Student: The target is a DUF930 domain-containing protein from Microvirga, possibly just one domain of it. Its sequence is: MLPLFEEETRLEQLCDLEAMAQIAALRLFLPDRVVAYAKADTRIVGDTLIADGAAFRSKRLWYGLSFTCGLSANRQAVESFAFTLGSEIPQRLWEKYNLPDPSLDSD

The starting design is an 89-residue minibinder: RSWRRARLDGTIYAQRPGGPRIELREADLTFDERARVLRVRAEVDGRPAVADFRLKDGRLRPIGHRESALPIYNEYPSADAAPRLTVLR

Here is the predicted structure of the unmutated complex.
């Protein structure tokens, strides 16, 4: 039996927060959600989390995202971050790509 | 959509980037069975903290949210003692 929360879950959370901050700094989007595993699962190599098939949400639309997220040696902070923005993901693909629908926010 | 109360065994923590781990002894956990999302709500340093996770392939995977205050997670002492997510009636 495996734990439901893992260290990798925490690392992914840290990287998602950094991704939204970095995208917002471009002043072209207002990112408010990230799914790092949308189109492909994440990988960890050393202290780097790699998300080649991520997605971010801005103004109720989802866009492709690829990032590499370098963690500090104690893995408590993001030390480096690089990303590439992709195109809008059509709504018909959101479920396939593990993207939540808007009802999640209107609970 | 109806959120059900849930319980997660193990120790639940919050941690600001670069900061200390803070054990969450009174976190409120709810699970949306349709979306398969666990929502963790807690108070850290007098402020609300919320984190959402998709239950996917037996694992909790983050749904990152800009207005979530900080990472929330749990740890187990070993794989043999790994707790389960229980949806309460």
């Amino acid at each position: 039996m495996l734990p439901l929360f893992e260290e990798e879950t925490r690392l992914e959370q840290l990287c998602d927060l950094e991704a939204m901050a970095q995208i917002a700094a471009l002043r072209l989007f207002l990112p408010d959600r990230v799914v790092a595993y949308a189109k492909a699962d994440t990988r960890i190599v050393g202290d780097t989390l790699i998300a080649d098939g991520a997605a971010f949400r801005s103004k109720r639309l989802w866009y492709g995202l690829s990032f590499t997220c370098g963690l500090s040696a104690n893995r408590q902070a993001v030390e480096s971050f690089a990303f590439t923005l992709g195109s809008e993901i059509p709504q018909r693909l959101w479920e396939k790509y593990n993207l939540p629908d808007p009802s999640l926010d209107s609970d | 959509r109806s959120w059900r109360r849930a319980r997660l065994d193990g120790t639940i923590y919050a941690q600001r980037p670069g900061g200390p781990r803070i054990e969450l002894r009174e976190a409120d956990l709810t699970f949306d069975e349709r979306a398969r999302v666990l929502r963790v709500r807690a108070e850290v340093d007098g402020r609300p903290a919320v984190a959402d996770f998709r239950l996917k392939d037996g694992r909790l995977r983050p749904i990152g949210h800009r207005e979530s205050a900080l990472p929330i997670y749990n740890e187990y002492p070993s794989a043999d003692a790994a707790p389960r997510l229980t949806v309460l009636r």

Where does it sit?

Tutor: It lies across the target's N-terminal loop and the helix carrying T9, E12 and Q13, runs beside the strand from D32 to V35, and reaches the C-terminal stretch around L104. Every structure and effect on binding here is a computed prediction, not a measurement. Substitutions are always in the binder, and each variant is built on and compared with the current lead.

Student: What about K56Q and P62D? Strand residue K56 rests against target Y37 and N98. P62 packs against target T9, E12 and Q13, with a backbone hydrogen bond to Y37.

Tutor: Computed binding is about level, so the starting design stays. Q56 hydrogen-bonds to target N98. D62 gains a backbone bond to target E12 but sits near the like-charged D16. Gains and losses may cancel.

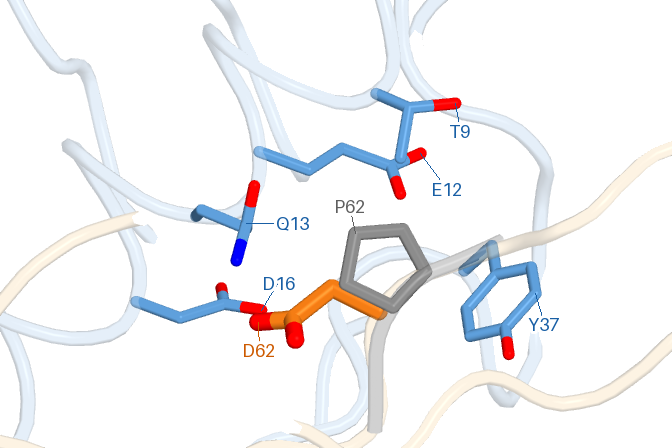
P62D beside target T9, E12, Q13, D16 and Y37, with the old side chain gray, the new one orange and target residues blue. Only one of the repeated predictions is pictured each time, with dashes for its possible hydrogen bonds; the text goes by what most predictions agree on, which may be fewer bonds.

Student: And F53M, G58I and L60I? F53 lies against target T9 and Q13, while L60 touches F5 and bonds to T9 through its backbone. Loop residue G58 has no steady partner.

Tutor: This variant is predicted to bind far worse, with no reliable placement on the target. A branched isoleucine may strain a loop that suits glycine, or fit poorly at 60, but the causes cannot be separated.

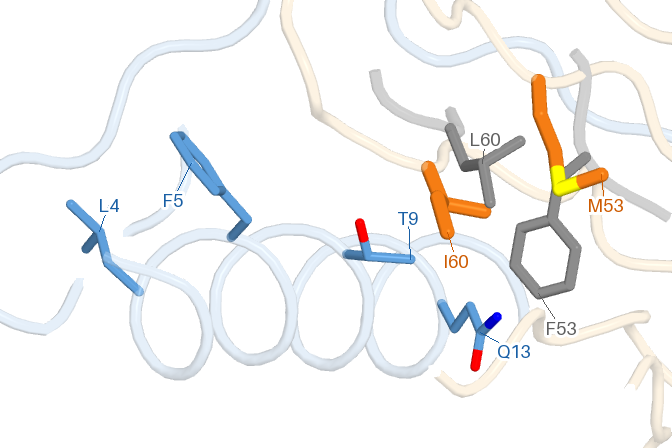
F53M and L60I with target L4, F5, T9 and Q13.

Student: What of R54E, R61S and Y73Q? R54 bonds to the backbone of target N98, and Y73 leans on R10. R61 forms salt bridges with target E12 and D41 and also contacts Y37 and T42.

Tutor: The predicted effect is strongly negative, and the docking becomes uncertain. Serine has neither the reach nor the charge to bridge those acids, a plausible cause, though the other substitutions could contribute.

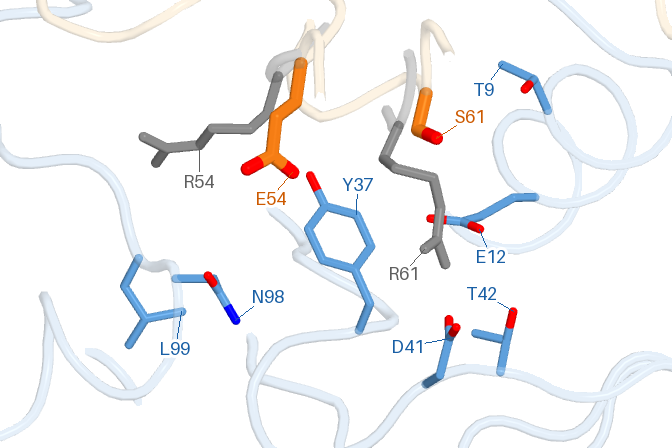
R61S and R54E laid onto the earlier pose, with target T9, E12, Y37, D41, T42, N98 and L99.

Student: How do V37I and H65D fare? Strand residue V37 touches target L104, and loop residue H65 lies against target R33.

Tutor: The pair is expected to help and becomes the current lead. I37 keeps the L104 contact with a larger hydrophobic side chain, while D65 adds a salt bridge to target R33. Charge pairing is an attractive explanation, but neither substitution appears alone.

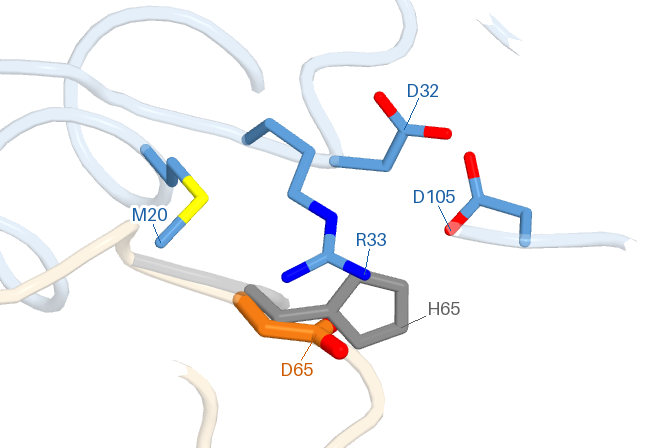
H65D with target M20, D32, R33 and D105.

Student: What about E67R and S68P, at loop positions with no steady target contact?

Tutor: The prediction hardly moves, and neither is kept. P68 still finds no partner, and R67 comes near target R33, a like charge, without evident net cost.

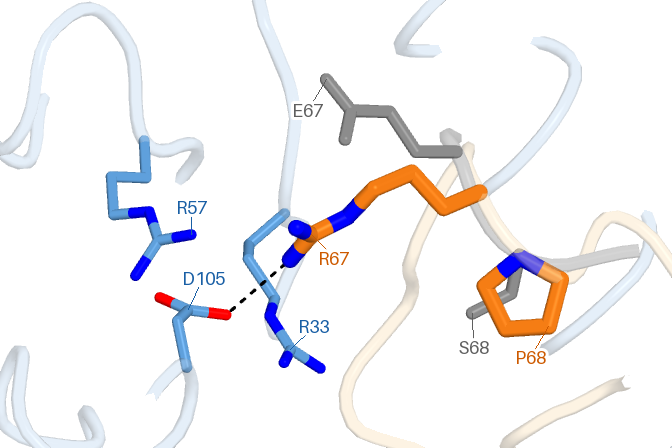
E67R and S68P with target R33, R57 and D105.

Student: Suppose S68P comes with Y76F instead? Loop residue Y76 rests on target P3.

Tutor: Computed binding is essentially unchanged, so the lead stands. F76 only grazes target L2 and L4, suggesting that the tyrosine hydroxyl contributes little in this arrangement.

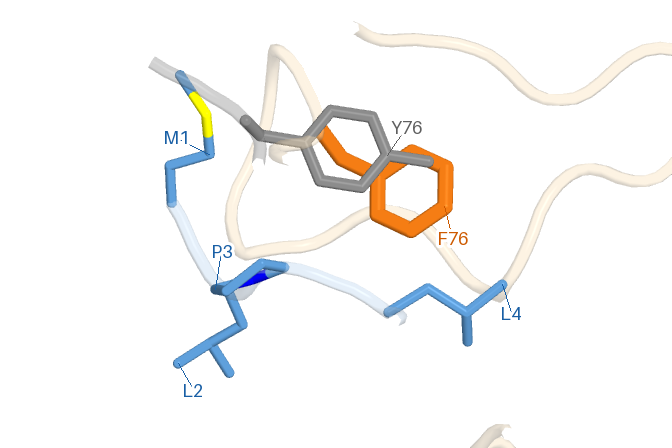
Y76F with target M1, L2, P3 and L4, the old binder laid onto the new pose.

Student: And E67R with N74L? Strand residue N74 touches target F5 and hydrogen-bonds to its backbone.

Tutor: The variant performs much like the lead in silico and is set aside. L74 loses that bond and merely brushes target E6. Binder R59 picks up contact with F5, perhaps compensating.

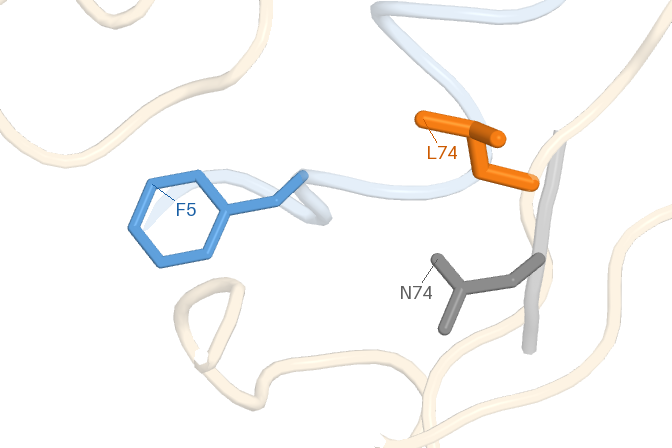
N74L beside target F5.

Student: What do R1L and R59N do? Terminal R1 grazes target S103, and strand residue R59 lies against E6.

Tutor: The predicted effect is neutral, and the lead stays. L1 settles against target S103 and L104, but N59 loses contact, and binder R41 loses its salt bridge to D107. It looks like an even trade.

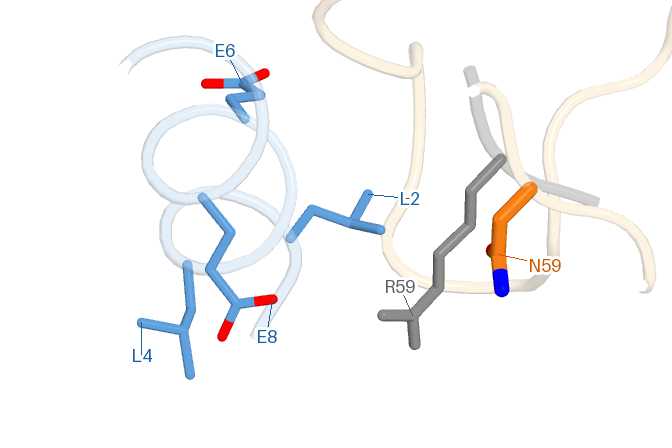
R59N with target L2, L4, E6 and E8.

Student: What about R34D, I63V and P71Y, all in loops? R34 has no steady partner, I63 packs against target P100 and L104, and P71 against Q13.

Tutor: Computed binding drops sharply, leaving no dependable pose. Tyrosine may be too bulky where proline meets the target helix, although the smaller valine or the charge reversal could also matter.

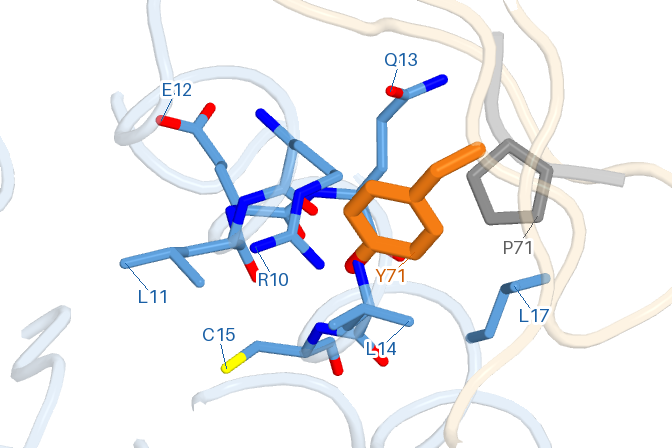
P71Y laid onto the earlier pose, with target R10, L11, E12, Q13, L14, C15 and L17.

Student: And F53M with K56V? In the current lead, F53 touches target F5, T9 and Q13, and K56 touches Y37.

Tutor: They are expected to make little difference and are not kept. Both new side chains only skim the target. This tolerance suggests that the earlier collapse involving F53M owed more to G58I or L60I.

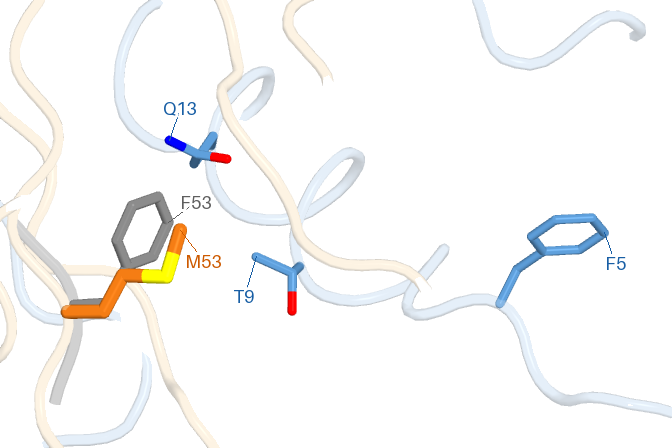
F53M with target F5, T9 and Q13.

Student: How about R66A and I72N? Loop residue R66 touches target M20 and pairs backbones with target D32. Strand residue I72 makes a backbone bond to Q13.

Tutor: This pair is expected to hurt badly, and no convincing complex emerges. Both new residues could still make backbone bonds, so lost side-chain packing may be responsible, perhaps including support that I72 gives the binder's own fold.

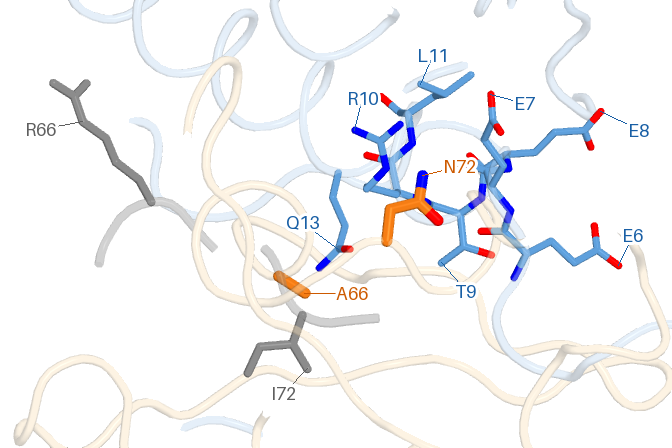
R66A and I72N laid onto the earlier pose, with target E6, E7, E8, T9, R10, L11 and Q13.

Student: What about E67R with L70I? Neither loop residue has a steady target contact.

Tutor: The variant outperforms the current lead in silico and replaces it. Neither new residue makes steady contact either, but binder R66, P71 and A79 gain packing against target D32, L14 and P3, respectively. The loop may settle differently. E67R's earlier neutral pairings point toward L70I, without proving it.

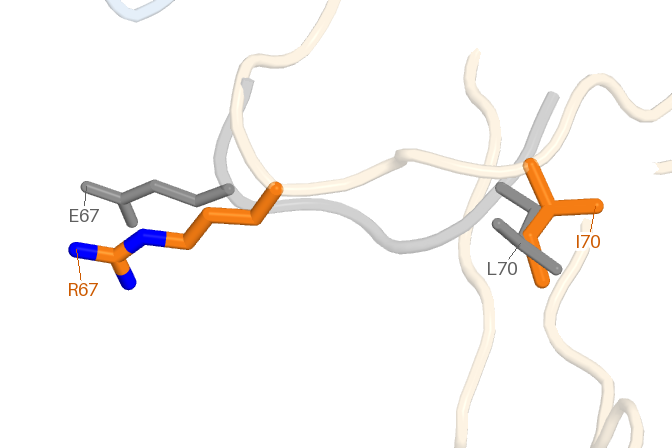
E67R and L70I, with no target residue close enough to be drawn.

Student: And D65Q with Y73K? D65 has its salt bridge to target R33, and strand residue Y73 lies across E6, T9 and R10.

Tutor: Computed binding goes down, so both are dropped. Q65 offers R33 a hydrogen bond instead, and neighboring R66 loses its backbone pairing. K73 forms a salt bridge with target E7, which apparently cannot offset losing the aromatic packing and the original charge pair.

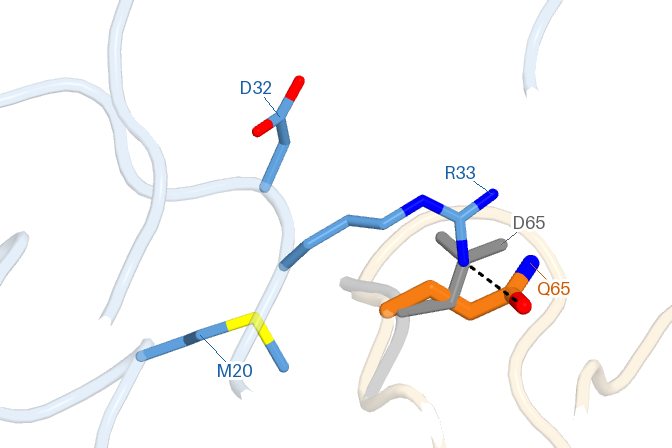
D65Q with target M20, D32 and R33.

Student: What happens with I63V and R66A together? I63 touches target P100 and L104, and R66 touches M20 and D32, with its backbone bond to the latter.

Tutor: This variant is predicted to bind worse. V63 keeps P100 and contacts R33 but no longer reaches L104, while A66 retains arginine's partners. Smaller side chains probably bury less surface. Since a pose survives, neither substitution seems enough to explain the earlier collapses.

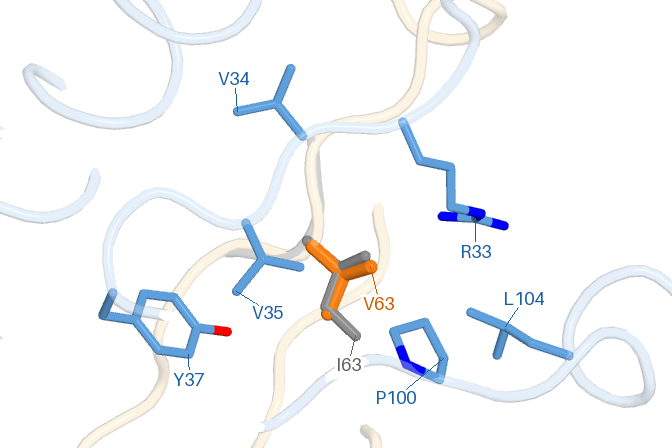
I63V with target R33, V34, V35, Y37, P100 and L104.

Student: What of D32S, R66Y and Y76L? The binder's own D32, in a strand, has no steady partner. R66 sits as before, and Y76 now touches target F5.

Tutor: Predicted binding holds about steady, and the lead is unchanged. Y66 preserves the packing and backbone pairing, so position 66 seems not to need a charge. L76 makes a backbone bond to target E6, and S32 stays out of contact.

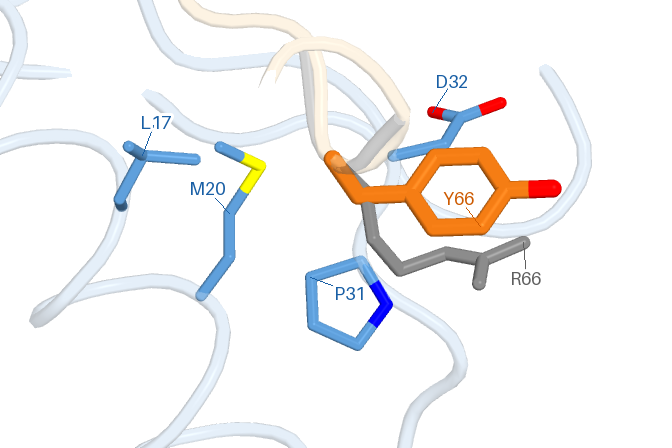
R66Y with target L17, M20, P31 and D32.

Student: And R66P, N74L and Y76L? R66 and Y76 have those same partners, while N74 just grazes target E6.

Tutor: The variant underperforms in silico. P66 still touches target M20 and D32, but the backbone bond disappears, and proline has no amide hydrogen to donate. That is the likeliest cause, since both leucines have appeared in neutral variants.

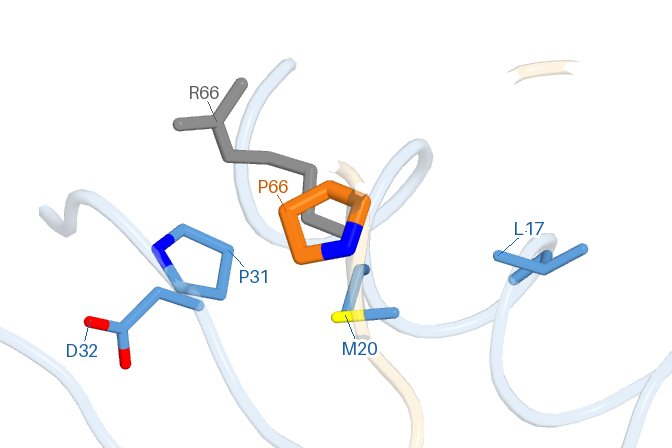
R66P with target L17, M20, P31 and D32.

Student: What about G10A, F31Y and P83I? Positions 10 and 83 are in loops and 31 is in a strand, all without steady target contact.

Tutor: The predicted effect is strongly positive, and this becomes the current lead. The new residues make no steady contact, yet binder Y13 and R21 now pack against target F5, and Q15 against R10. A subtle reshaping of the binder may be responsible, but the contacts cannot say which substitution matters.

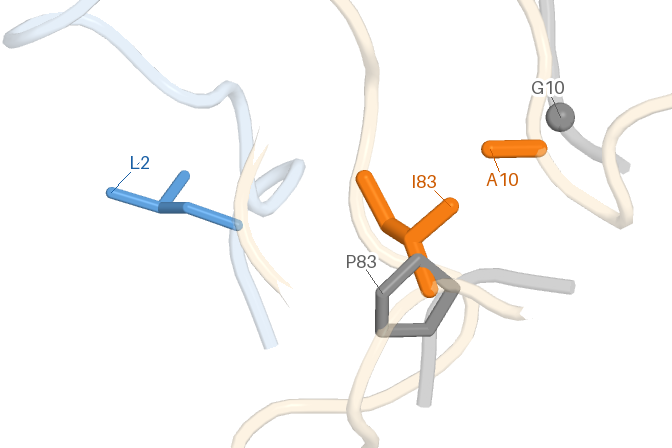
P83I and G10A with target L2.

Student: And E75I with Y76F? Loop residue E75 touches target F5. Y76 now packs along L4, F5 and E6, pairing backbones with L4 and hydrogen-bonding to E6.

Tutor: Computed binding falls, so neither is kept. I75 only brushes E6, F76 loses steady contact, and binder Y13, R21 and Y73 all lose F5. Y76F was tolerated earlier, so either its hydroxyl matters in this closer arrangement or E75I disturbs the loop.

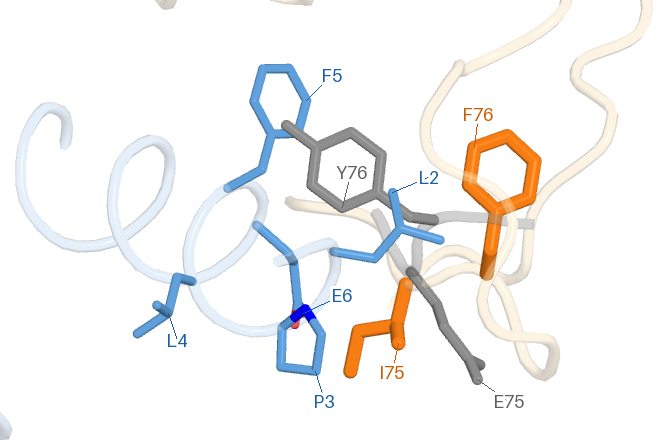
Y76F and E75I with target L2, P3, L4, F5 and E6.

Student: Which design comes out best overall?

Tutor: The one carrying V37I, H65D, E67R, L70I, G10A, F31Y and P83I. It has a confidently modelled interface and is predicted to bind far better than the start. Its sequence is: RSWRRARLDATIYAQRPGGPRIELREADLTYDERARILRVRAEVDGRPAVADFRLKDGRLRPIGDRRSAIPIYNEYPSADAAIRLTVLR

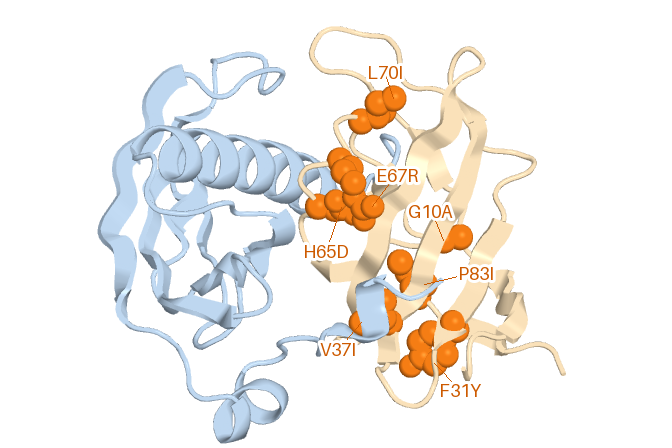
The final complex, with the target pale blue, the binder pale orange and side chains that differ from the start as orange spheres.

Student: So what does this target want from a binder?

Tutor: The predictions favor complementary charges: binder R61 against target E12 and D41, aspartates at 52 and 65 against R33, and arginines at 39 and 41 against D107. They favor isoleucines at binder 37 and 63, near target L104 and P100, and a compact proline at 71 against the helix. Tyrosines at binder 13, 73 and 76 gather around target F5, while backbone pairing at binder 64 and 66 holds the target's strand edge. Position 66 accepts arginine or tyrosine.

They argue against proline at 66, shrinking 63 and 66 together, and combinations that remove R61, the acid at 65 or the ring at 73. Substitutions at 58, 60, 71 and 72, or at 75 and 76 once they engage the target's N-terminal loop, also look risky, though all come in groups. Positions outside the interface deserve attention too, since the largest predicted gain comes from residues with no steady target contact.